Engineer: The surface this minibinder covers is a helix, with neighbouring loops and strands, on an HMA domain-containing protein from Alphaproteobacteria.

The target is: MSALFAAPAFAAEQVVRLEVGGLTCPSCSFIVGNSLKSVESVVIEDFAEGEDPSEGLYTVRFDDEVTSTDALIAAVEENGYPAALLEDPVSGEGS

The starting binder is: PSKKEIIIAEILIIIIYLLRNGSPKLREIAIEALQVILTADLDEVDAKSLKYNFVKLVEKELN

The two are predicted to dock like this:
């Protein structure tokens, strides 16, 4: 049946949401997006507004065999934007 | 038109209005957004994030 086809546990990919601050200029969100895309395997699936105009929420998909959430945060922070992972993983792993 | 083109058109409409009618600060915000559109290779999510960030900055300046 399609259950194997729909089982997320066999996929190496993870989808996380990253809250990024410091988006105080019109180009800032694009700069952050490019920083994330520079990380191996990363695809940005969506962007949503944060609670504050200076914050944004990036939905990011990546291959967890080659990239980690720490690498995502480091890439964004390296360009001067504070970043934090939201505790809401979509993969359904653990706990 | 693609979703990217629609989003960029929406941004451009706001930019044009602000360049014609906005305060000096609003025009600065509009010019920077225009510069991104003219110089960057934007995909759909880039356009979406630019729109959300631009509109929020405009709204903050109006309040």
């Amino acid at each position: 049946m399609s259950a194997l086809f729909a089982a997320p546990a066999f996929a190496a990919e993870q989808v996380v949401r990253l809250e990024v601050g410091g988006l105080t200029c019109p180009s800032c969100s694009f700069i952050v997006g490019n920083s994330l895309k520079s990380v191996e395997s990363v695809v940005i699936e969506d962007f949503a507004e944060g609670e504050d105009p200076s914050e944004g929420l990036y939905t990011v998909r990546f291959d967890d065999e080659v990239t980690s959430t720490d690498a995502l945060i480091a890439a964004v922070e390296e360009n001067g934007y504070p970043a934090a992972l939201l505790e809401d993983p979509v993969s359904g792993e653990g706990s | 038109p693609s979703k990217k083109e629609i989003i960029i058109a929406e941004i451009l409409i706001i930019i044009i209005y602000l360049l014609r009618n906005g305060s000096p600060k609003l025009r600065e915000i509009a010019i920077e957004a225009l510069q991104v559109i003219l110089t960057a290779d934007l995909d759909e999510v880039d356009a979406k994030s630019l729109k959300y960030n631009f509109v929020k900055l405009v709204e903050k300046e109006l309040n």

Analyst: Every structure and outcome here is a computer prediction, with nothing measured. The binder's second helix lies over target P26, S27 and F30, and the following loop reaches target F30 and K37. Its third helix runs from the target strand carrying F47 to the target loop at T24, C25 and P26.

Engineer: Which direction does binding move with binder substitutions A33R and S49D?

Analyst: Sharply downward, in the prediction. Binder A33 only grazes target P26, while S49 makes a backbone hydrogen bond to target S29 and rests against F47. The candidate has no reliable pose. Larger, charged side chains may not fit here, but neither can be blamed alone.

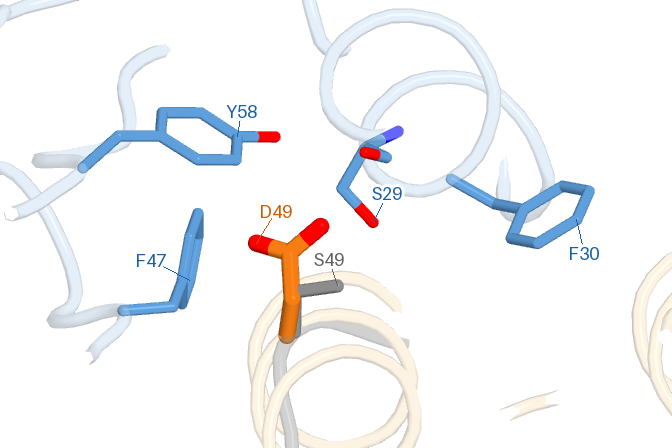
S49D laid onto the earlier pose near target S29, F30, F47 and Y58, with the old side chain gray, the new one orange and target residues blue. Here and below, any dashes link polar atoms that lie close in one sampled model; the text counts only contacts that most of the models share.

Engineer: With L50F, is binding tightened or loosened?

Analyst: Loosened, by the look of the prediction. This third-helix leucine brushes target P26 and S29. Phenylalanine settles against P26, and binder K56 gains a hydrogen bond to the target E55 backbone, so the contacts don't explain the decline.

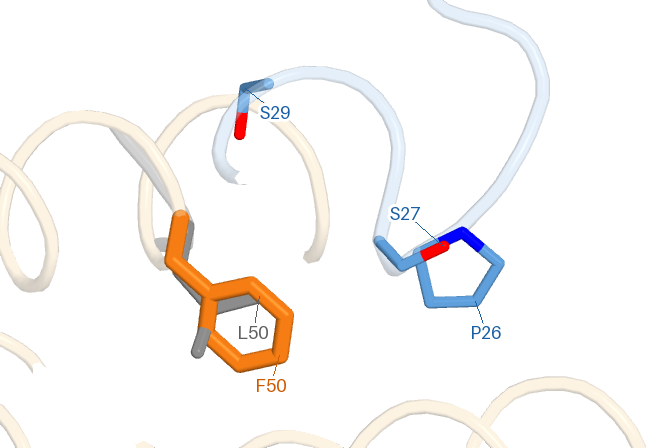
L50F beside target P26, S27 and S29.

Engineer: Sort E32A with K48S into one of three bins: stronger binder, weaker binder, or no change.

Analyst: Weaker binder, as modelled. Alanine keeps E32's contact with target P26 but loses its hydrogen bond to S27, and serine gives up K48's salt bridge to target D46. Binder I29 also leaves P26. Either lost polar link could matter.

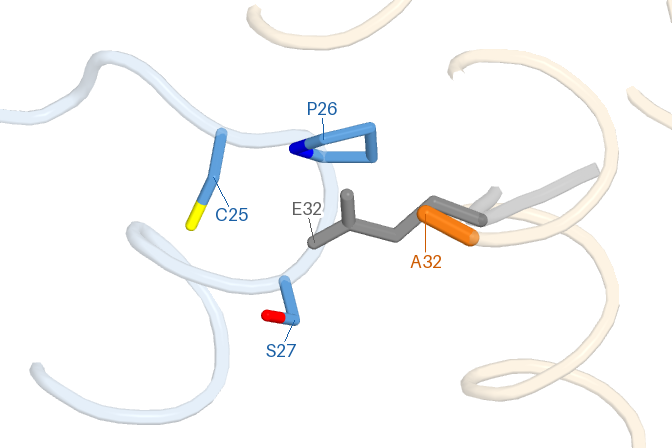
E32A beside target C25, P26 and S27.

Engineer: If we swap in V45I, does the binder hold on any differently?

Analyst: Not really; predicted binding is about the same. This third-helix valine touches target I44 and D46, and the longer isoleucine adds target E45 to no evident benefit. The starting design remains the running best.

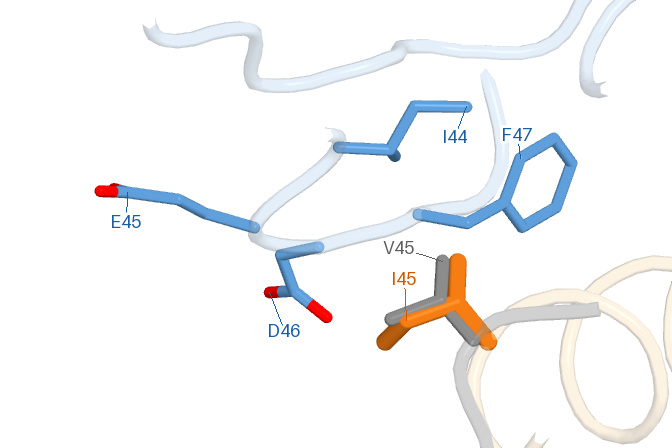
V45I beside target I44, E45, D46 and F47.

Engineer: Which way does binding go with D46W and L50Q?

Analyst: Far downward, as computed, with no dependable pose. Binder D46 lies against target F30 and forms a salt bridge with K37, which tryptophan cannot do. Glutamine meanwhile puts a polar group near target P26. Either could be responsible.

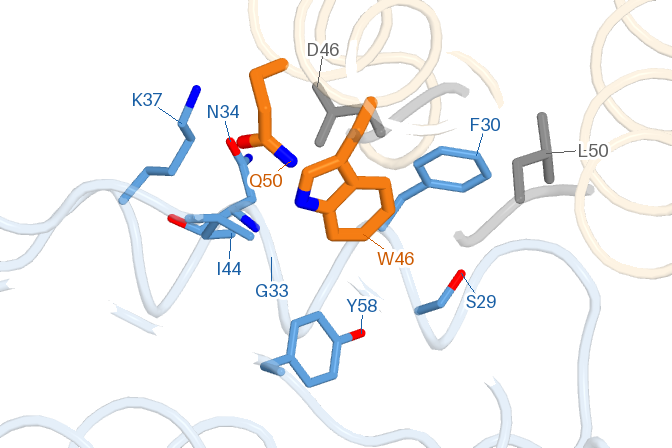
D46W and L50Q with target S29, F30, G33, N34, K37, I44 and Y58.

Engineer: Do S49A and L57V together tighten or loosen binding?

Analyst: They tighten it, in the prediction, and both enter the running best. Alanine keeps the backbone hydrogen bond to target S29 and the contact with F47, while valine still meets target T24, C25 and P26. Between them on the third helix, binder N53 gains hydrogen bonds to target L23 and S29. Perhaps a smaller side chain lets the helix sit closer.

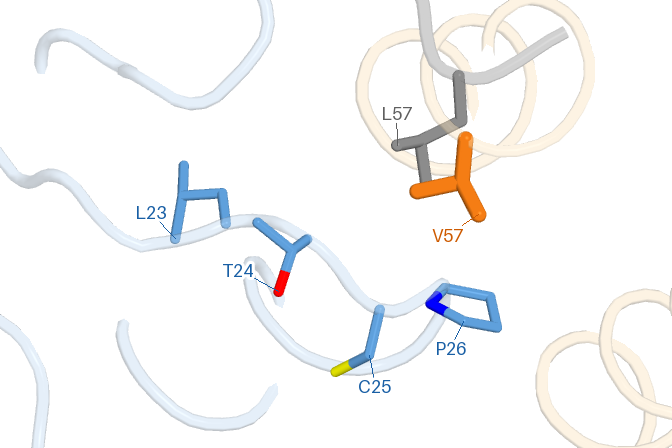
L57V beside target L23, T24, C25 and P26.

Engineer: Where does E32Q with A49M belong: stronger, weaker or unchanged?

Analyst: Much weaker, by prediction. Glutamine stays on target P26 but loses E32's hydrogen bonds to the S27 side chain and backbone. Methionine adds packing against target S29, G33 and Y58, and binder Y52 gains hydrogen bonds to the target backbone. Those additions may reflect a helix displaced by bulk, though the two substitutions can't be separated.

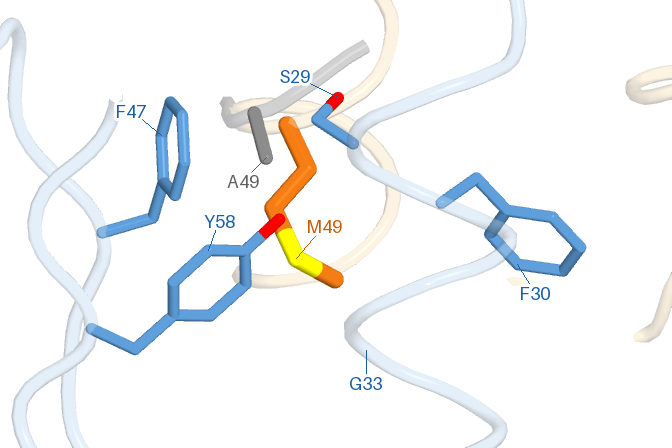
A49M beside target S29, F30, G33, F47 and Y58.

Engineer: Does the A40L candidate hold the target any differently?

Analyst: Yes, it is expected to lose hold. Either residue at this loop position touches target F30, but with leucine, binder V36 comes off F30, I29 comes off target P26, and E32 stops packing against target S27. The extra bulk may lever the second helix away, although binder L50 gains contact with P26.

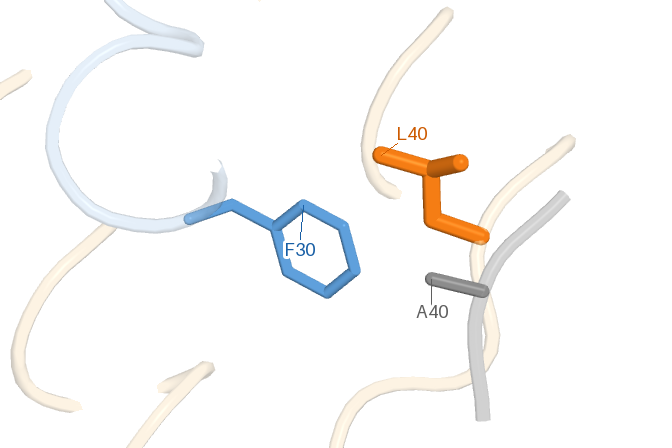
A40L beside target F30.

Engineer: Which direction does binding move with R20E and D46E?

Analyst: Nowhere; the prediction stays about flat, and neither is kept. Binder position 20, on the first helix, has no lasting target contact either way. At 46, glutamate retains the negative charge, the salt bridge to target K37 and the contact with F30.

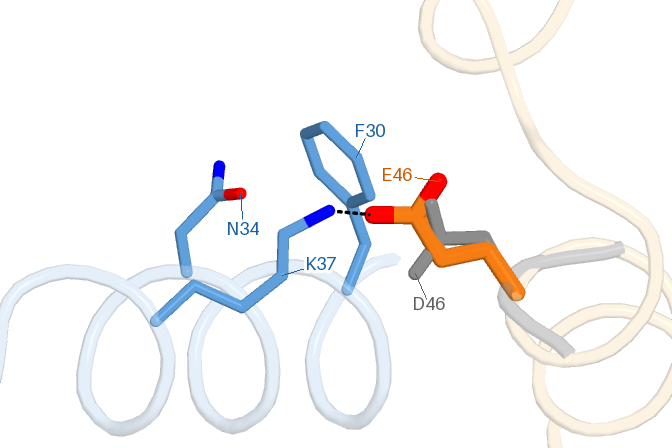
D46E beside target F30, N34 and K37.

Engineer: With A49S, is binding tightened or loosened?

Analyst: Seemingly neither, as modelled, so alanine stays. Serine makes the same contacts with target S29 and F47, though binder N53 loses a hydrogen bond to target C25. Since this reversal leaves only L57V, valine probably accounts for the earlier gain.

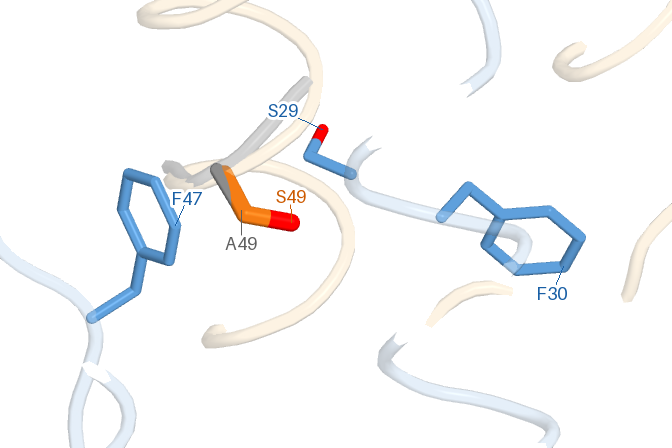
A49S beside target S29, F30 and F47.

Engineer: Sort V57F: stronger binder, weaker binder, or no change.

Analyst: A far weaker binder, in the prediction. Phenylalanine meets target T24, C25 and P26 as valine does, but binder N53 loses hydrogen bonds to target C25 and S29. With valine apparently ahead of leucine too, this target loop seems to prefer a compact partner.

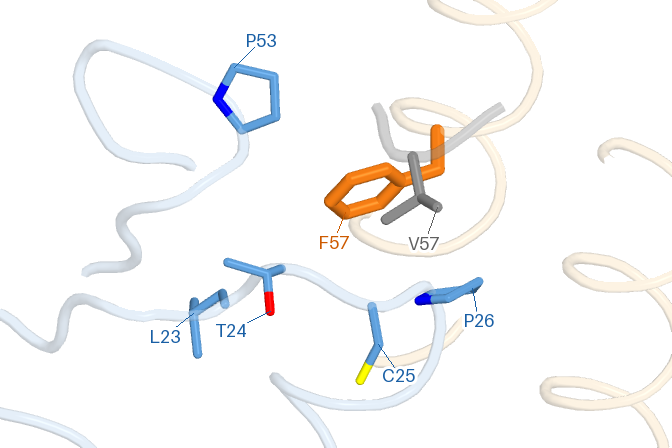
V57F beside target L23, T24, C25, P26 and P53.

Engineer: If we swap in E32S, does the hold change?

Analyst: Yes, the predicted hold weakens. Serine still touches target P26 but loses glutamate's packing and hydrogen bonds with S27. Alanine and glutamine also lack those bonds, suggesting that both reach and a carboxylate matter.

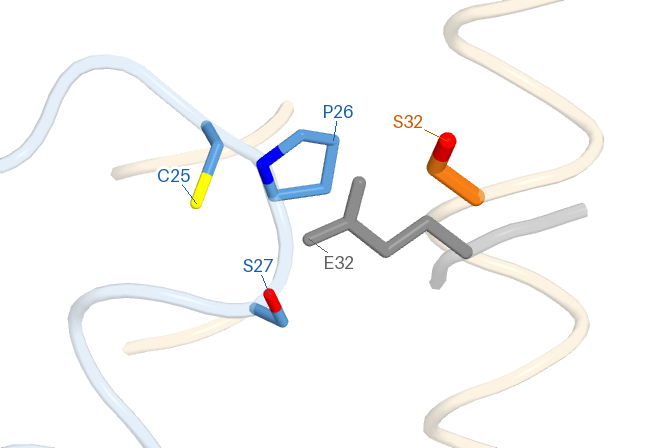
E32S beside target C25, P26 and S27.

Engineer: Which way does I29M move binding?

Analyst: Upward, as computed, and it joins S49A and L57V in the running best. Both residues at this second-helix position contact target P26, but now binder F54 does too, while binder D46 leaves target F30. Unbranched, flexible methionine may let the hydrophobic side chains close around the proline ring.

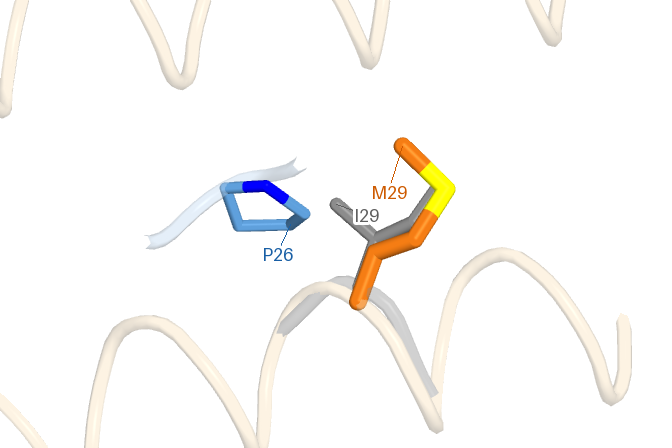
I29M beside target P26.

Engineer: Does L42Y tighten or loosen binding?

Analyst: It loosens it greatly, in the prediction. This loop leucine rests on target F30, whereas tyrosine finds no stable partner. Binder D43 loses its salt bridge to target K37, and N53 loses hydrogen bonds to target C28 and S29, so the disturbance seems to spread beyond the loop.

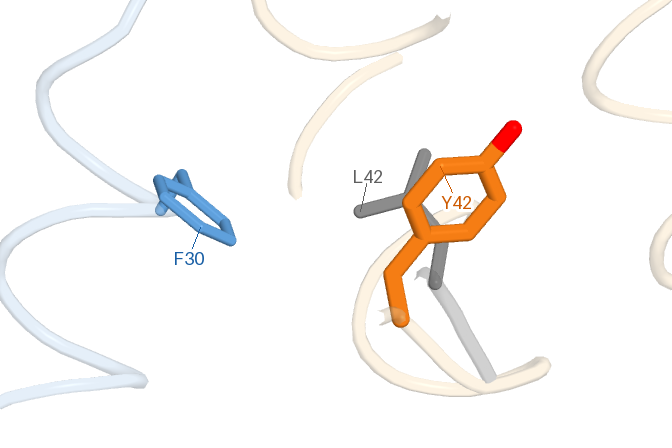
L42Y with target F30.

Engineer: Which bin takes L42W: stronger, weaker or no change?

Analyst: Far weaker, as modelled. Tryptophan keeps leucine's contact with target F30, and binder V45 gains target I44, so the contacts leave the drop unexplained. Taken with tyrosine, it suggests large aromatics fit this position poorly.

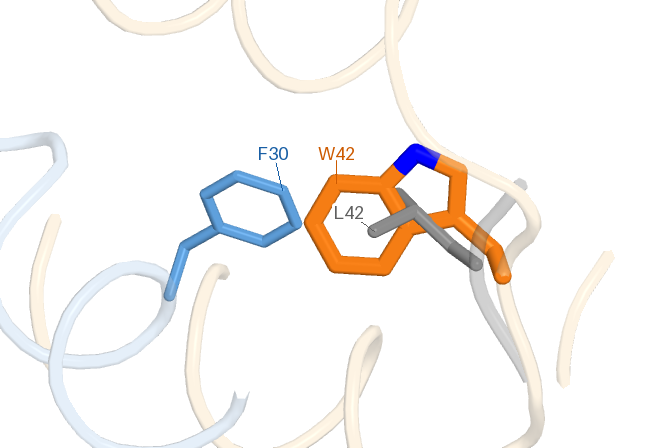
L42W with target F30.

Engineer: With F54L swapped in, does the binder hold on differently?

Analyst: Yes, it is predicted to hold far less well. Leucine still touches target P26 from the third helix, and binder V45 and D46 even gain contacts, so no lost partner accounts for it. Aromatic rings often stack favorably on proline, which may be what leucine lacks.

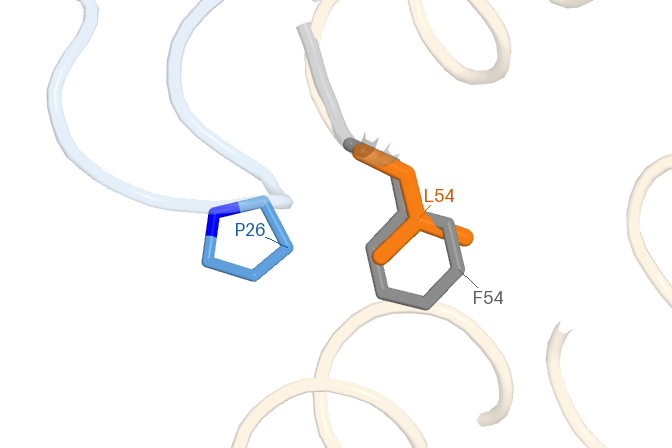
F54L beside target P26.

Engineer: Which direction does binding move with N53V?

Analyst: Upward, in the prediction, so the running best takes it. Asparagine hydrogen-bonds to the backbone of target L23, C25, C28 and S29, and to the S29 side chain. Valine instead packs against L23 and S29, and binder L50 gains a backbone hydrogen bond to S29. Burying an amide means stripping away its water, so those bonds may only have been repaying a cost that valine avoids.

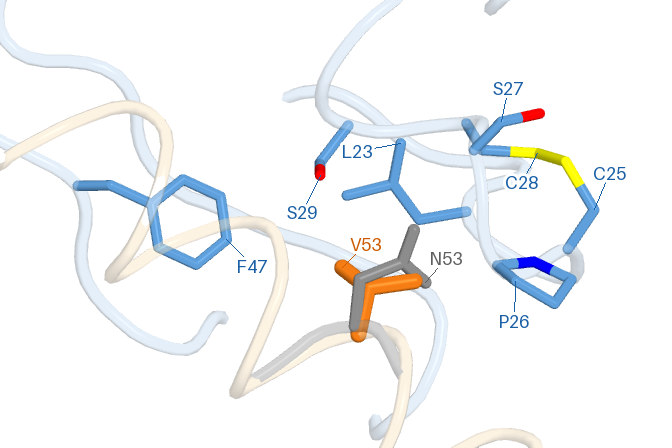
N53V beside target L23, C25, P26, S27, C28, S29 and F47.

Engineer: Which design is best overall?

Analyst: The one carrying I29M, S49A, N53V and L57V. Its predicted binding is far better than the starting design's, and its interface is modelled with confidence.

Its sequence is: PSKKEIIIAEILIIIIYLLRNGSPKLREMAIEALQVILTADLDEVDAKALKYVFVKVVEKELN

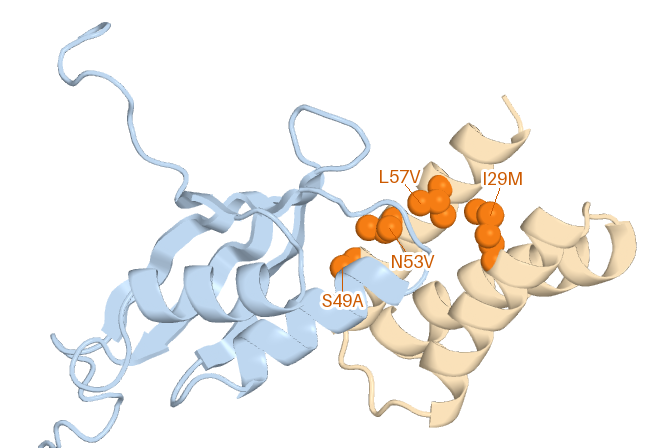
The whole final complex, with the target pale blue, the binder pale orange and side chains that differ from the start as orange spheres.

Engineer: What does this target want from a binder?

Analyst: The predictions favor a close hydrophobic fit around target P26 and its neighbours: methionine at binder position 29, phenylalanine at 54, and compact valines at 53 and 57. They favor glutamate at 32 to hydrogen-bond with target S27, and alanine or serine at 49, where the backbone meets target S29. Binder V36, A40 and L42 cover target F30, while V45 and Y52 rest on target F47. Acidic binder residues at 43 and 46 pair with target K37, and binder K48 pairs with target D46, though no candidate isolates the value of those salt bridges.

The predictions disfavor leucine at binder 40 or 54, aromatics at 42, 50 or 57, and shortening E32. Bulk or charge at 33 and 49 looks risky too, but that evidence comes only from paired substitutions. Throughout, they favor side chains that fit the available space over those that merely add contacts.